# Designing a minibinder against a Speriolin C-terminal domain-containing protein

The target is a Speriolin C-terminal domain-containing protein from Euteleostomi.

Target sequence: MQQIIGEIAFQLDRRILTFIFPDQTRLYGVSVANIPQKIMEAATDPATGNVDEKKRTSMLQRYDEMMKTLKQHGYDTAVHPTFSENMVNAYGIMKQHPPPDSTEMHSLCDPENLKKMAYCAVPSSDLENVLILLKCLCKLSKRDGKPLFRL

Starting binder: SAERVLSRIEYLLARKMSFYYVVIEKSEKYAYLFPKILKDLQEDVEELKKILENLEGFTEEERKEIEEEANFDIEDYEKLIERAKKLIAAQ

Structure prediction before any mutation:
């Protein structure tokens, strides 16, 4: 059950990165904390040093849009990227998933059930931040119309 | 199906690249978790190797794509595993 806490963080960060870098399937050393640096690297031709300004501007616009959305739900870019990494590493992520159409999977992707799991599993000092991550994940899930946990 | 296999490979890549690499490189404070992280990374590599051993029933083009993606992941996982082992040994 503690793996649910790390999965919430992982699924949120995966959605953030996928939104900002939609054309890249391999994101080496990329975390939410270093997105601005990685945008510049992705827009720069390593052979010439030339910057593709259209590509850079597009990624920056997606980054700004994403952060604006998350901040409406309590996300703090100075705190939550690192907090999310800590949750993944401390709690792990799910190794085995219920079948996609099962009652177990639907219950697992229910925000109210996830809140209850967080109250039971997370120390009081971390609970507020975990609930912020969950709220953000719920917002992004509603926005793209896909389940909270994308497997 | 080839699509399902490639989706699993991508999920494992996302798991590895987004969190474990950054934490192992940047944080001594989580040293007590490194044995668990190492075990998880090793299990993921074994899953990828099993995928490579079970390519029966795919087209030549599908097999080539699966092999390329899985081997790429394995290479990166093994680099991260080596780093984790070095960090554990330095404790």
């Amino acid at each position: 059950m503690q793996q649910i806490i790390g999965e919430i963080a992982f699924q949120l960060d995966r959605r953030i990165l996928t939104f900002i870098f939609p054309d890249q399937t391999r994101l080496y050393g990329v975390s939410v904390a270093n997105i601005p640096q990685k945008i510049m690297e992705a827009a720069t031709d390593p052979a010439t040093g030339n910057v593709d300004e259209k590509k850079r501007t597009s990624m920056l616009q997606r980054y700004d849009e994403m952060m604006k959305t998350l901040k409406q739900h309590g996300y703090d870019t100075a705190v939550h990227p690192t907090f999310s990494e800590n949750m993944v590493n401390a709690y792990g992520i799910m190794k085995q998933h219920p079948p996609p159409d099962s009652t177990e999977m639907h219950s697992l992707c229910d925000p109210e059930n996830l809140k209850k799991m967080a109250y039971c599993a997370v120390p009081s000092s971390d609970l507020e931040n975990v609930l912020i991550l969950l709220k953000c994940l719920c917002k992004l899930s509603k926005r793209d119309g896909k389940p909270l946990f994308r497997l | 199906s080839a699509e399902r296999v490639l989706s699993r490979i991508e999920y494992l890549l996302a798991r590895k690249m987004s969190f474990y690499y950054v934490v192992i490189e940047k944080s001594e404070k989580y040293a007590y978790l490194f044995p668990k992280i190492l075990k998880d990374l090793q299990e993921d590599v074994e899953e990828l190797k099993k995928i490579l051993e079970n390519l029966e029933g795919f087209t030549e083009e599908e097999r080539k794509e699966i092999e390329e993606e899985a081997n790429f992941d394995i290479e990166d996982y093994e680099k991260l595993i080596e780093r984790a082992k070095k960090l554990i040994a330095a404790q």

All structures and binding outcomes here are computed predictions, not measurements.

## Helix 3 and the target's Arg26 loop

The first variant puts leucine in place of the binder's Phe72, which rests against target Arg26 and Tyr28. Following this mutation, predicted binding is enhanced, and the variant becomes the current lead. Leu72 touches only Arg26. Removing the ring may let neighboring binder residues settle against this loop.

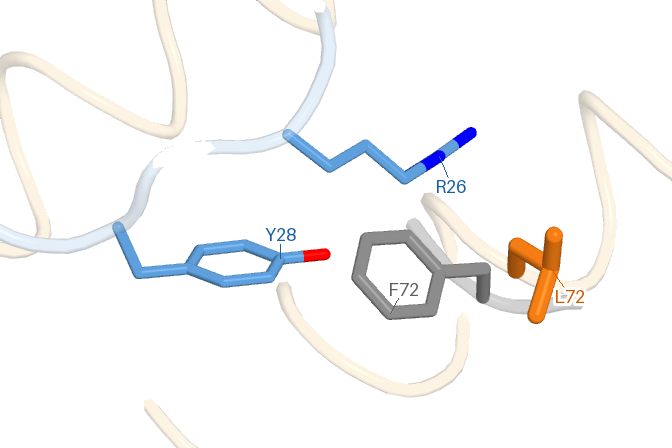
Leucine (orange) in place of Phe72 (gray), with target Arg26 and Tyr28 (blue). Throughout, dashed lines are the polar contacts of just the one model drawn; only those that persist from model to model count as bonds in the text.

Next comes asparagine in place of Asp76, which lies against target Tyr28 and hydrogen-bonds to it. This is likely detrimental to binding, so Asp76 stays. The variant cannot be placed reliably on the target. Since asparagine has nearly the same shape, the negative charge probably matters.

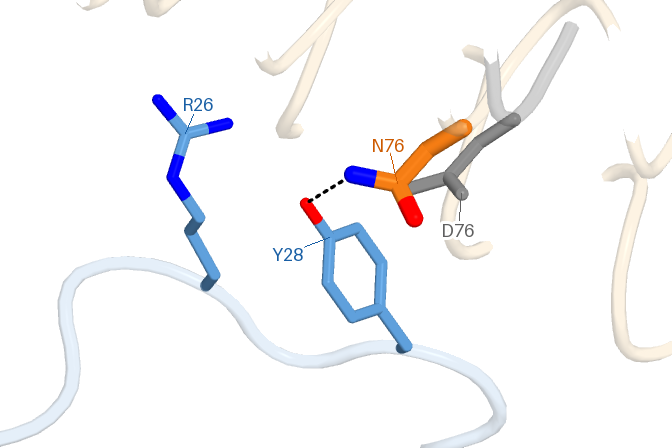
Asparagine in place of Asp76, with target Arg26 and Tyr28.

Glutamine in place of Leu72 alters a contact with target Arg26. After this mutation, the binder likely binds as before, and leucine is kept. Gln72 still touches Arg26, while binder Asp44 gains a salt bridge to target Lys95. Position 72 apparently need not be hydrophobic.

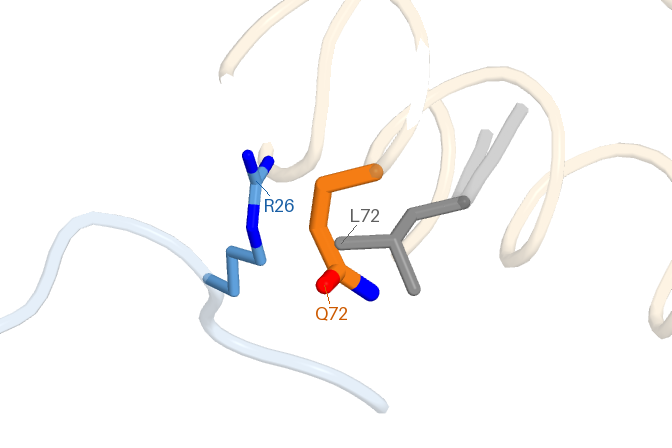
Glutamine in place of Leu72, with target Arg26.

Another variant has valine in place of Asp73, a salt-bridge partner of target Arg26. With valine present, modelled binding appears greatly diminished, and Asp73 stays. No dependable bound structure emerges, plausibly because valine cannot balance the arginine's charge.

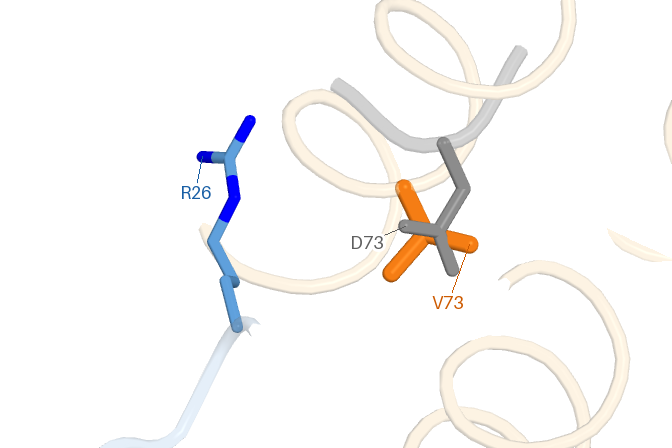
Valine in place of Asp73, with target Arg26.

## The binding face of helix 1

Tyrosine goes in place of Met17, which leans on target Tyr28. Predicted binding is essentially unaltered, so methionine remains. Tyr17 keeps that contact, which may explain the tolerance. Elsewhere, binder Ser18 gains a hydrogen bond to the target's Val30 backbone and Asp44 pairs with target Lys95, while binder Arg15 leaves target Ile93.

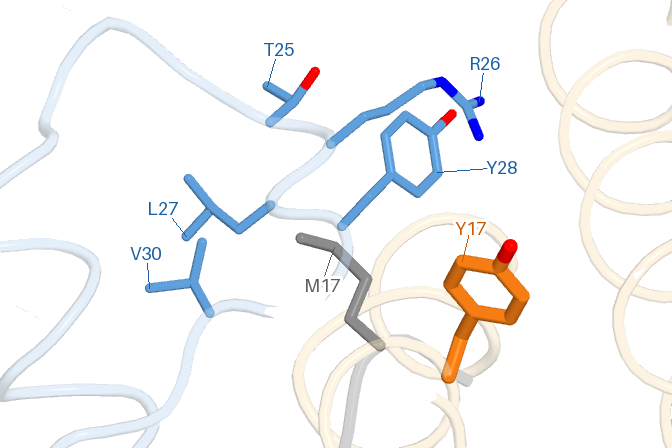
Tyrosine in place of Met17, with target Arg26, Leu27, Tyr28 and Val30.

Next is phenylalanine in place of Tyr11, which hydrogen-bonds to target Glu7 and touches Phe10 and Leu151. Relative to the current lead, this is likely very detrimental to binding, and it is dropped. The binding mode becomes uncertain. Only a hydroxyl is lost, suggesting that a ring here needs a hydrogen-bonding group.

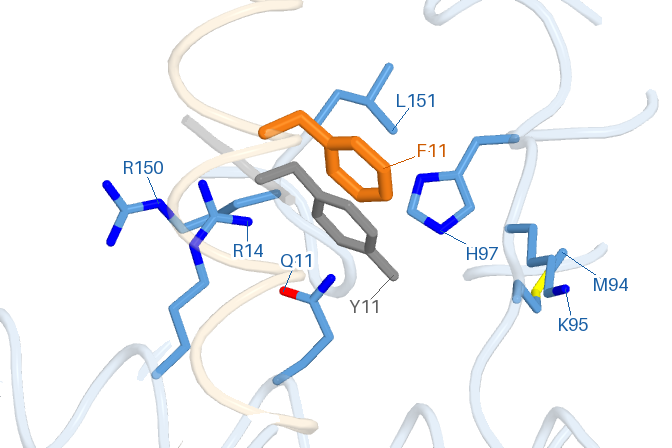
Phenylalanine in place of Tyr11, with target residues including Met94, Lys95 and Leu151.

A double mutation puts tryptophan in place of that same Tyr11 and histidine in place of binder Arg15, which contacts target Phe10 and Ile93. Afterward, the binder likely binds much more tightly, and both mutations enter the current lead.

The binder shifts on the target. Trp11 meets the target's Arg14, Arg15, Thr18 and Arg150, hydrogen-bonding to the Arg150 backbone, and His15 rests on target Arg14. Binder Ser18 reaches target Leu27, while Leu13 leaves target Arg26. Tryptophan, like tyrosine, combines a ring with a hydrogen-bond donor, which may suit this site, but this variant cannot assign credit to either mutation.

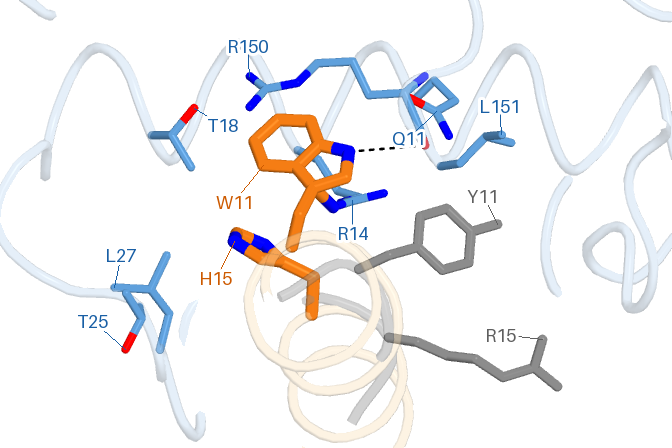
Tryptophan and histidine in place of Tyr11 and Arg15, with the old binder laid onto the new pose near target Arg14, Thr18 and Arg150.

Glutamine then goes in place of Phe19, which covers target Glu85, Val88 and Asn89. In its presence, modelled binding appears diminished, so Phe19 stays. Gln19 finds no lasting partner and the binder moves, with Trp11 trading target Thr18 and Arg150 for Phe10 and Ile93. The Phe19 ring probably helps seat the helix.

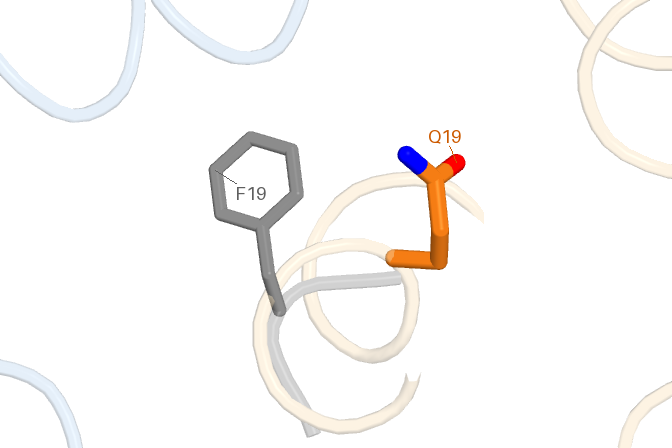
Glutamine in place of Phe19, with the old binder laid onto the new pose and no target residue near enough to draw.

The next variant has glutamate in place of Trp11, which sits by target Arg14 and Arg150, and tryptophan in place of Leu12, which touches target Phe10 and Arg14. Following these mutations, predicted binding is reduced, and neither is kept. Glu11 forms salt bridges with both arginines, while Trp12 hydrogen-bonds to target Glu7 and lies along Ile93, Met94 and Lys95. These contacts may not repay the loss of the ring at position 11, though either mutation could be responsible.

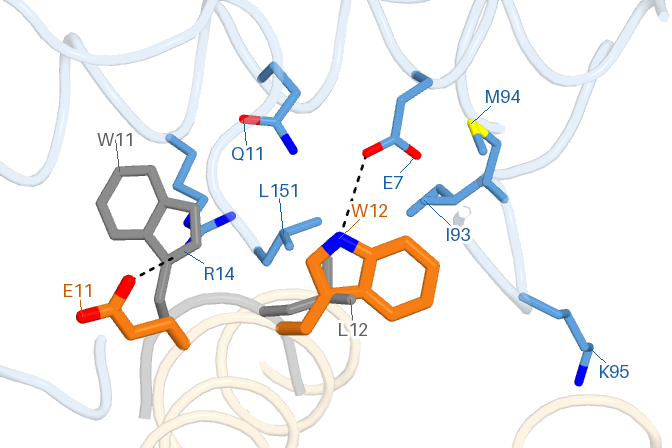
Glutamate and tryptophan in place of Trp11 and Leu12, with target Glu7, Arg14, Ile93, Met94 and Lys95.

## Around the target's Glu85 and Asn89

Aspartate in place of Ser18 comes with lysine in place of Tyr30. Ser18 touches target Leu27 and Tyr28 and hydrogen-bonds to the Leu27 backbone. Tyr30, in a binder loop, touches target Glu85 and Asn89 and hydrogen-bonds to Glu85. The pair is likely very harmful to binding and is discarded. No reliable complex is predicted, perhaps because both sets of contacts are disturbed at once.

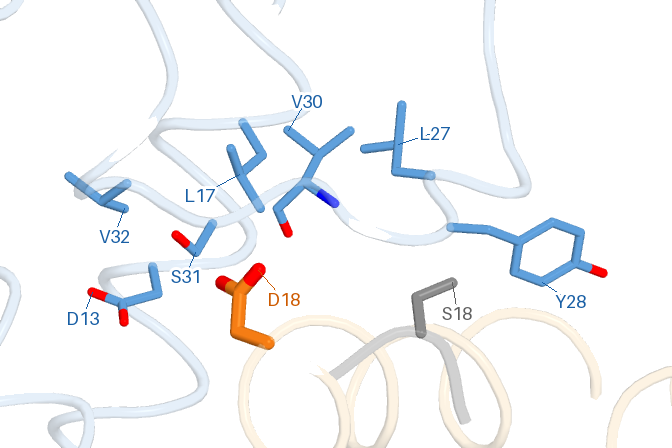
Aspartate in place of Ser18, with the variant laid onto the earlier pose near target Asp13, Leu27 and Tyr28.

On helix 2, aspartate goes in place of Lys36, which only grazes target Asn89 and Ala90. After this mutation, the binder likely binds far more loosely, so lysine stays. Asp36 makes no persistent contact, and binder Tyr30 loses its hydrogen bond to target Glu85 amid other small rearrangements. The charge reversal may act indirectly, but the contacts do not explain so large an effect.

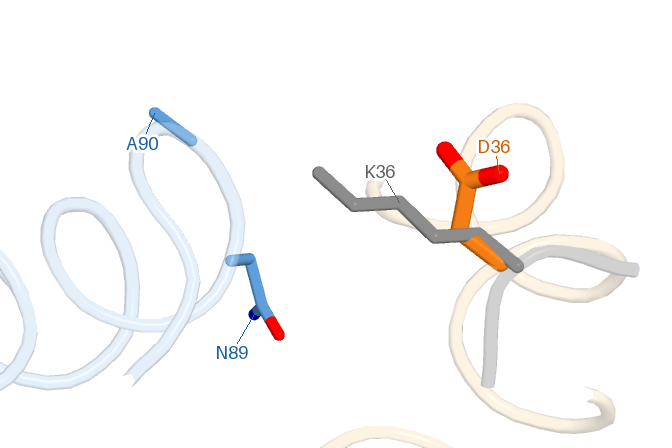
Aspartate in place of Lys36, with target Asn89 and Ala90.

Another variant puts glutamate in place of both Trp11, among the target's arginines, and Phe19, against target Glu85, Val88 and Asn89. With both present, modelled binding appears sharply diminished, and the current lead stands. The binder finds no convincing placement. Losing both rings and bringing an acid near Glu85 are plausible causes that cannot be separated here.

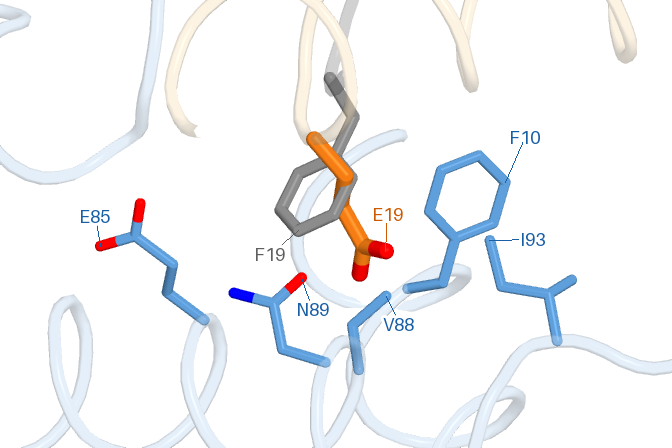
Glutamate in place of Phe19, with the variant laid onto the earlier pose near target Phe10, Glu85, Val88 and Asn89.

## Helix 1 and the adjoining loop

Now tyrosine goes in place of Trp11, which contacts the target's Arg14, Arg15, Thr18 and Arg150. Following this mutation, predicted binding is greatly enhanced, and the variant becomes the current lead. Tyr11 hydrogen-bonds to target Glu7 and the Met94 backbone, nestling against Phe10, Ile93 and Leu151. Binder Glu10 gains a salt bridge to target Arg14, and Leu12 and Leu13 reach target Lys95 and Arg26, although Ser18 lets go of target Leu27.

This design differs from the earlier Tyr11 lead only by histidine in place of Arg15, which isolates that mutation as a predicted gain. His15 touches target Phe10 and Ile93 as arginine did, but being smaller and mostly neutral, it may fit better near the target's positive Lys95.

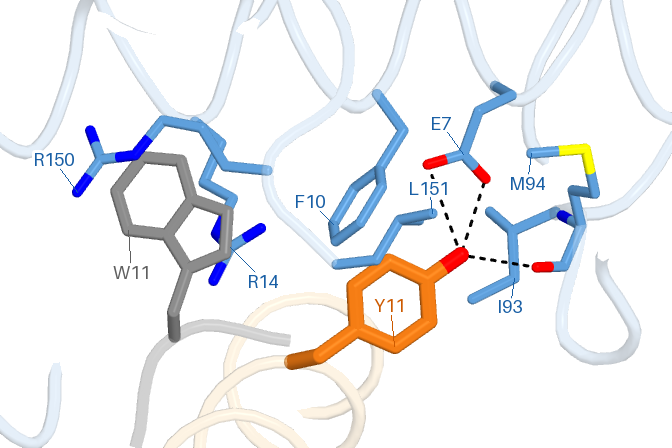
Tyrosine in place of Trp11, with target Glu7, Phe10, Ile93, Met94 and Leu151.

Asparagine in place of Met17 is paired with tyrosine in place of Ser18. Met17 touches target Tyr28 and shares a backbone hydrogen bond with Gly29, while Ser18 bonds to the target's Val30 backbone. The pair is likely strongly detrimental to binding and is dropped. Asn17 still touches Tyr28, and Tyr18 hydrogen-bonds to target Asp13 and reaches Glu85 and Val88. However, binder Arg8 and Tyr11 lose their hydrogen bonds to the target backbone at Lys95 and Met94, suggesting that new contacts at one end of the helix come at the other's expense.

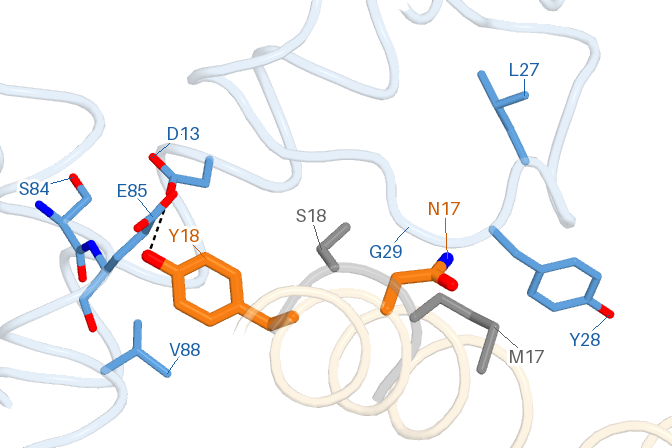
Asparagine and tyrosine in place of Met17 and Ser18, with target Asp13, Tyr28, Gly29, Glu85 and Val88.

Threonine goes in place of Tyr30, which now hydrogen-bonds to target Asn86 and rests on Asn89. In its presence, modelled binding appears greatly diminished, so tyrosine stays. Thr30 holds no stable contact, probably because it is too short. Farther away, binder Leu12 leaves target Lys95, and Met17 loses its backbone bond to target Gly29.

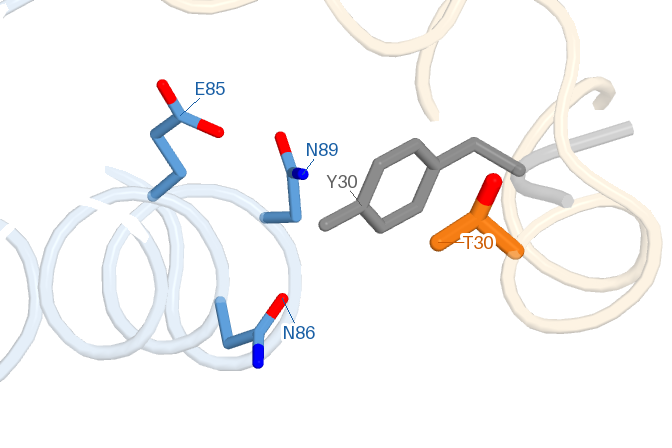
Threonine in place of Tyr30, with target Glu85, Asn86 and Asn89.

## The whole interface

The best design carries leucine in place of Phe72 and histidine in place of Arg15. It is predicted to bind far better than the starting binder, through a confidently modelled interface.

Final binder: SAERVLSRIEYLLAHKMSFYYVVIEKSEKYAYLFPKILKDLQEDVEELKKILENLEGFTEEERKEIEEEANLDIEDYEKLIERAKKLIAAQ

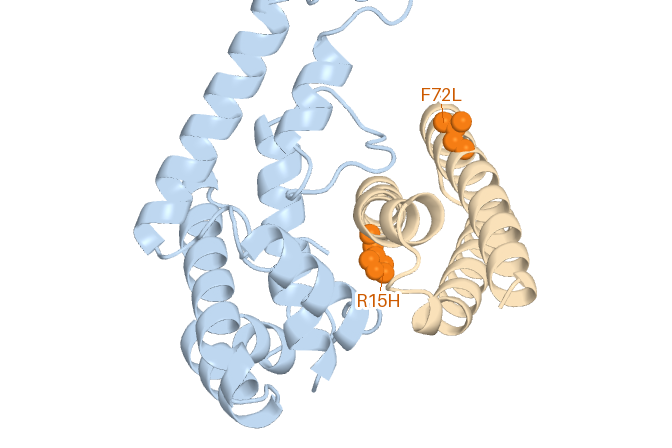
The final complex, with the target pale blue, the binder pale orange and side chains that differ from the start as orange spheres.

On the binder's first helix and adjoining loop, the predictions favor a hydrogen-bonding ring at 11, preferably tyrosine facing target Glu7, and histidine over arginine at 15. They also favor phenylalanine at 19 against target Val88, and a tyrosine at 30 that reaches target Asn86 and Asn89. On helix 3, they favor aspartates at 73 and 76 facing target Arg26 and Tyr28, with leucine or glutamine over phenylalanine at 72. Position 17 accepts methionine or tyrosine.

The predictions argue against removing the Tyr11 hydroxyl, neutralizing either aspartate, replacing the rings at 19 or 30 with smaller polar groups, or reversing the charge of Lys36. Keeping the small Ser18 also looks prudent, although its replacements appear only alongside other mutations.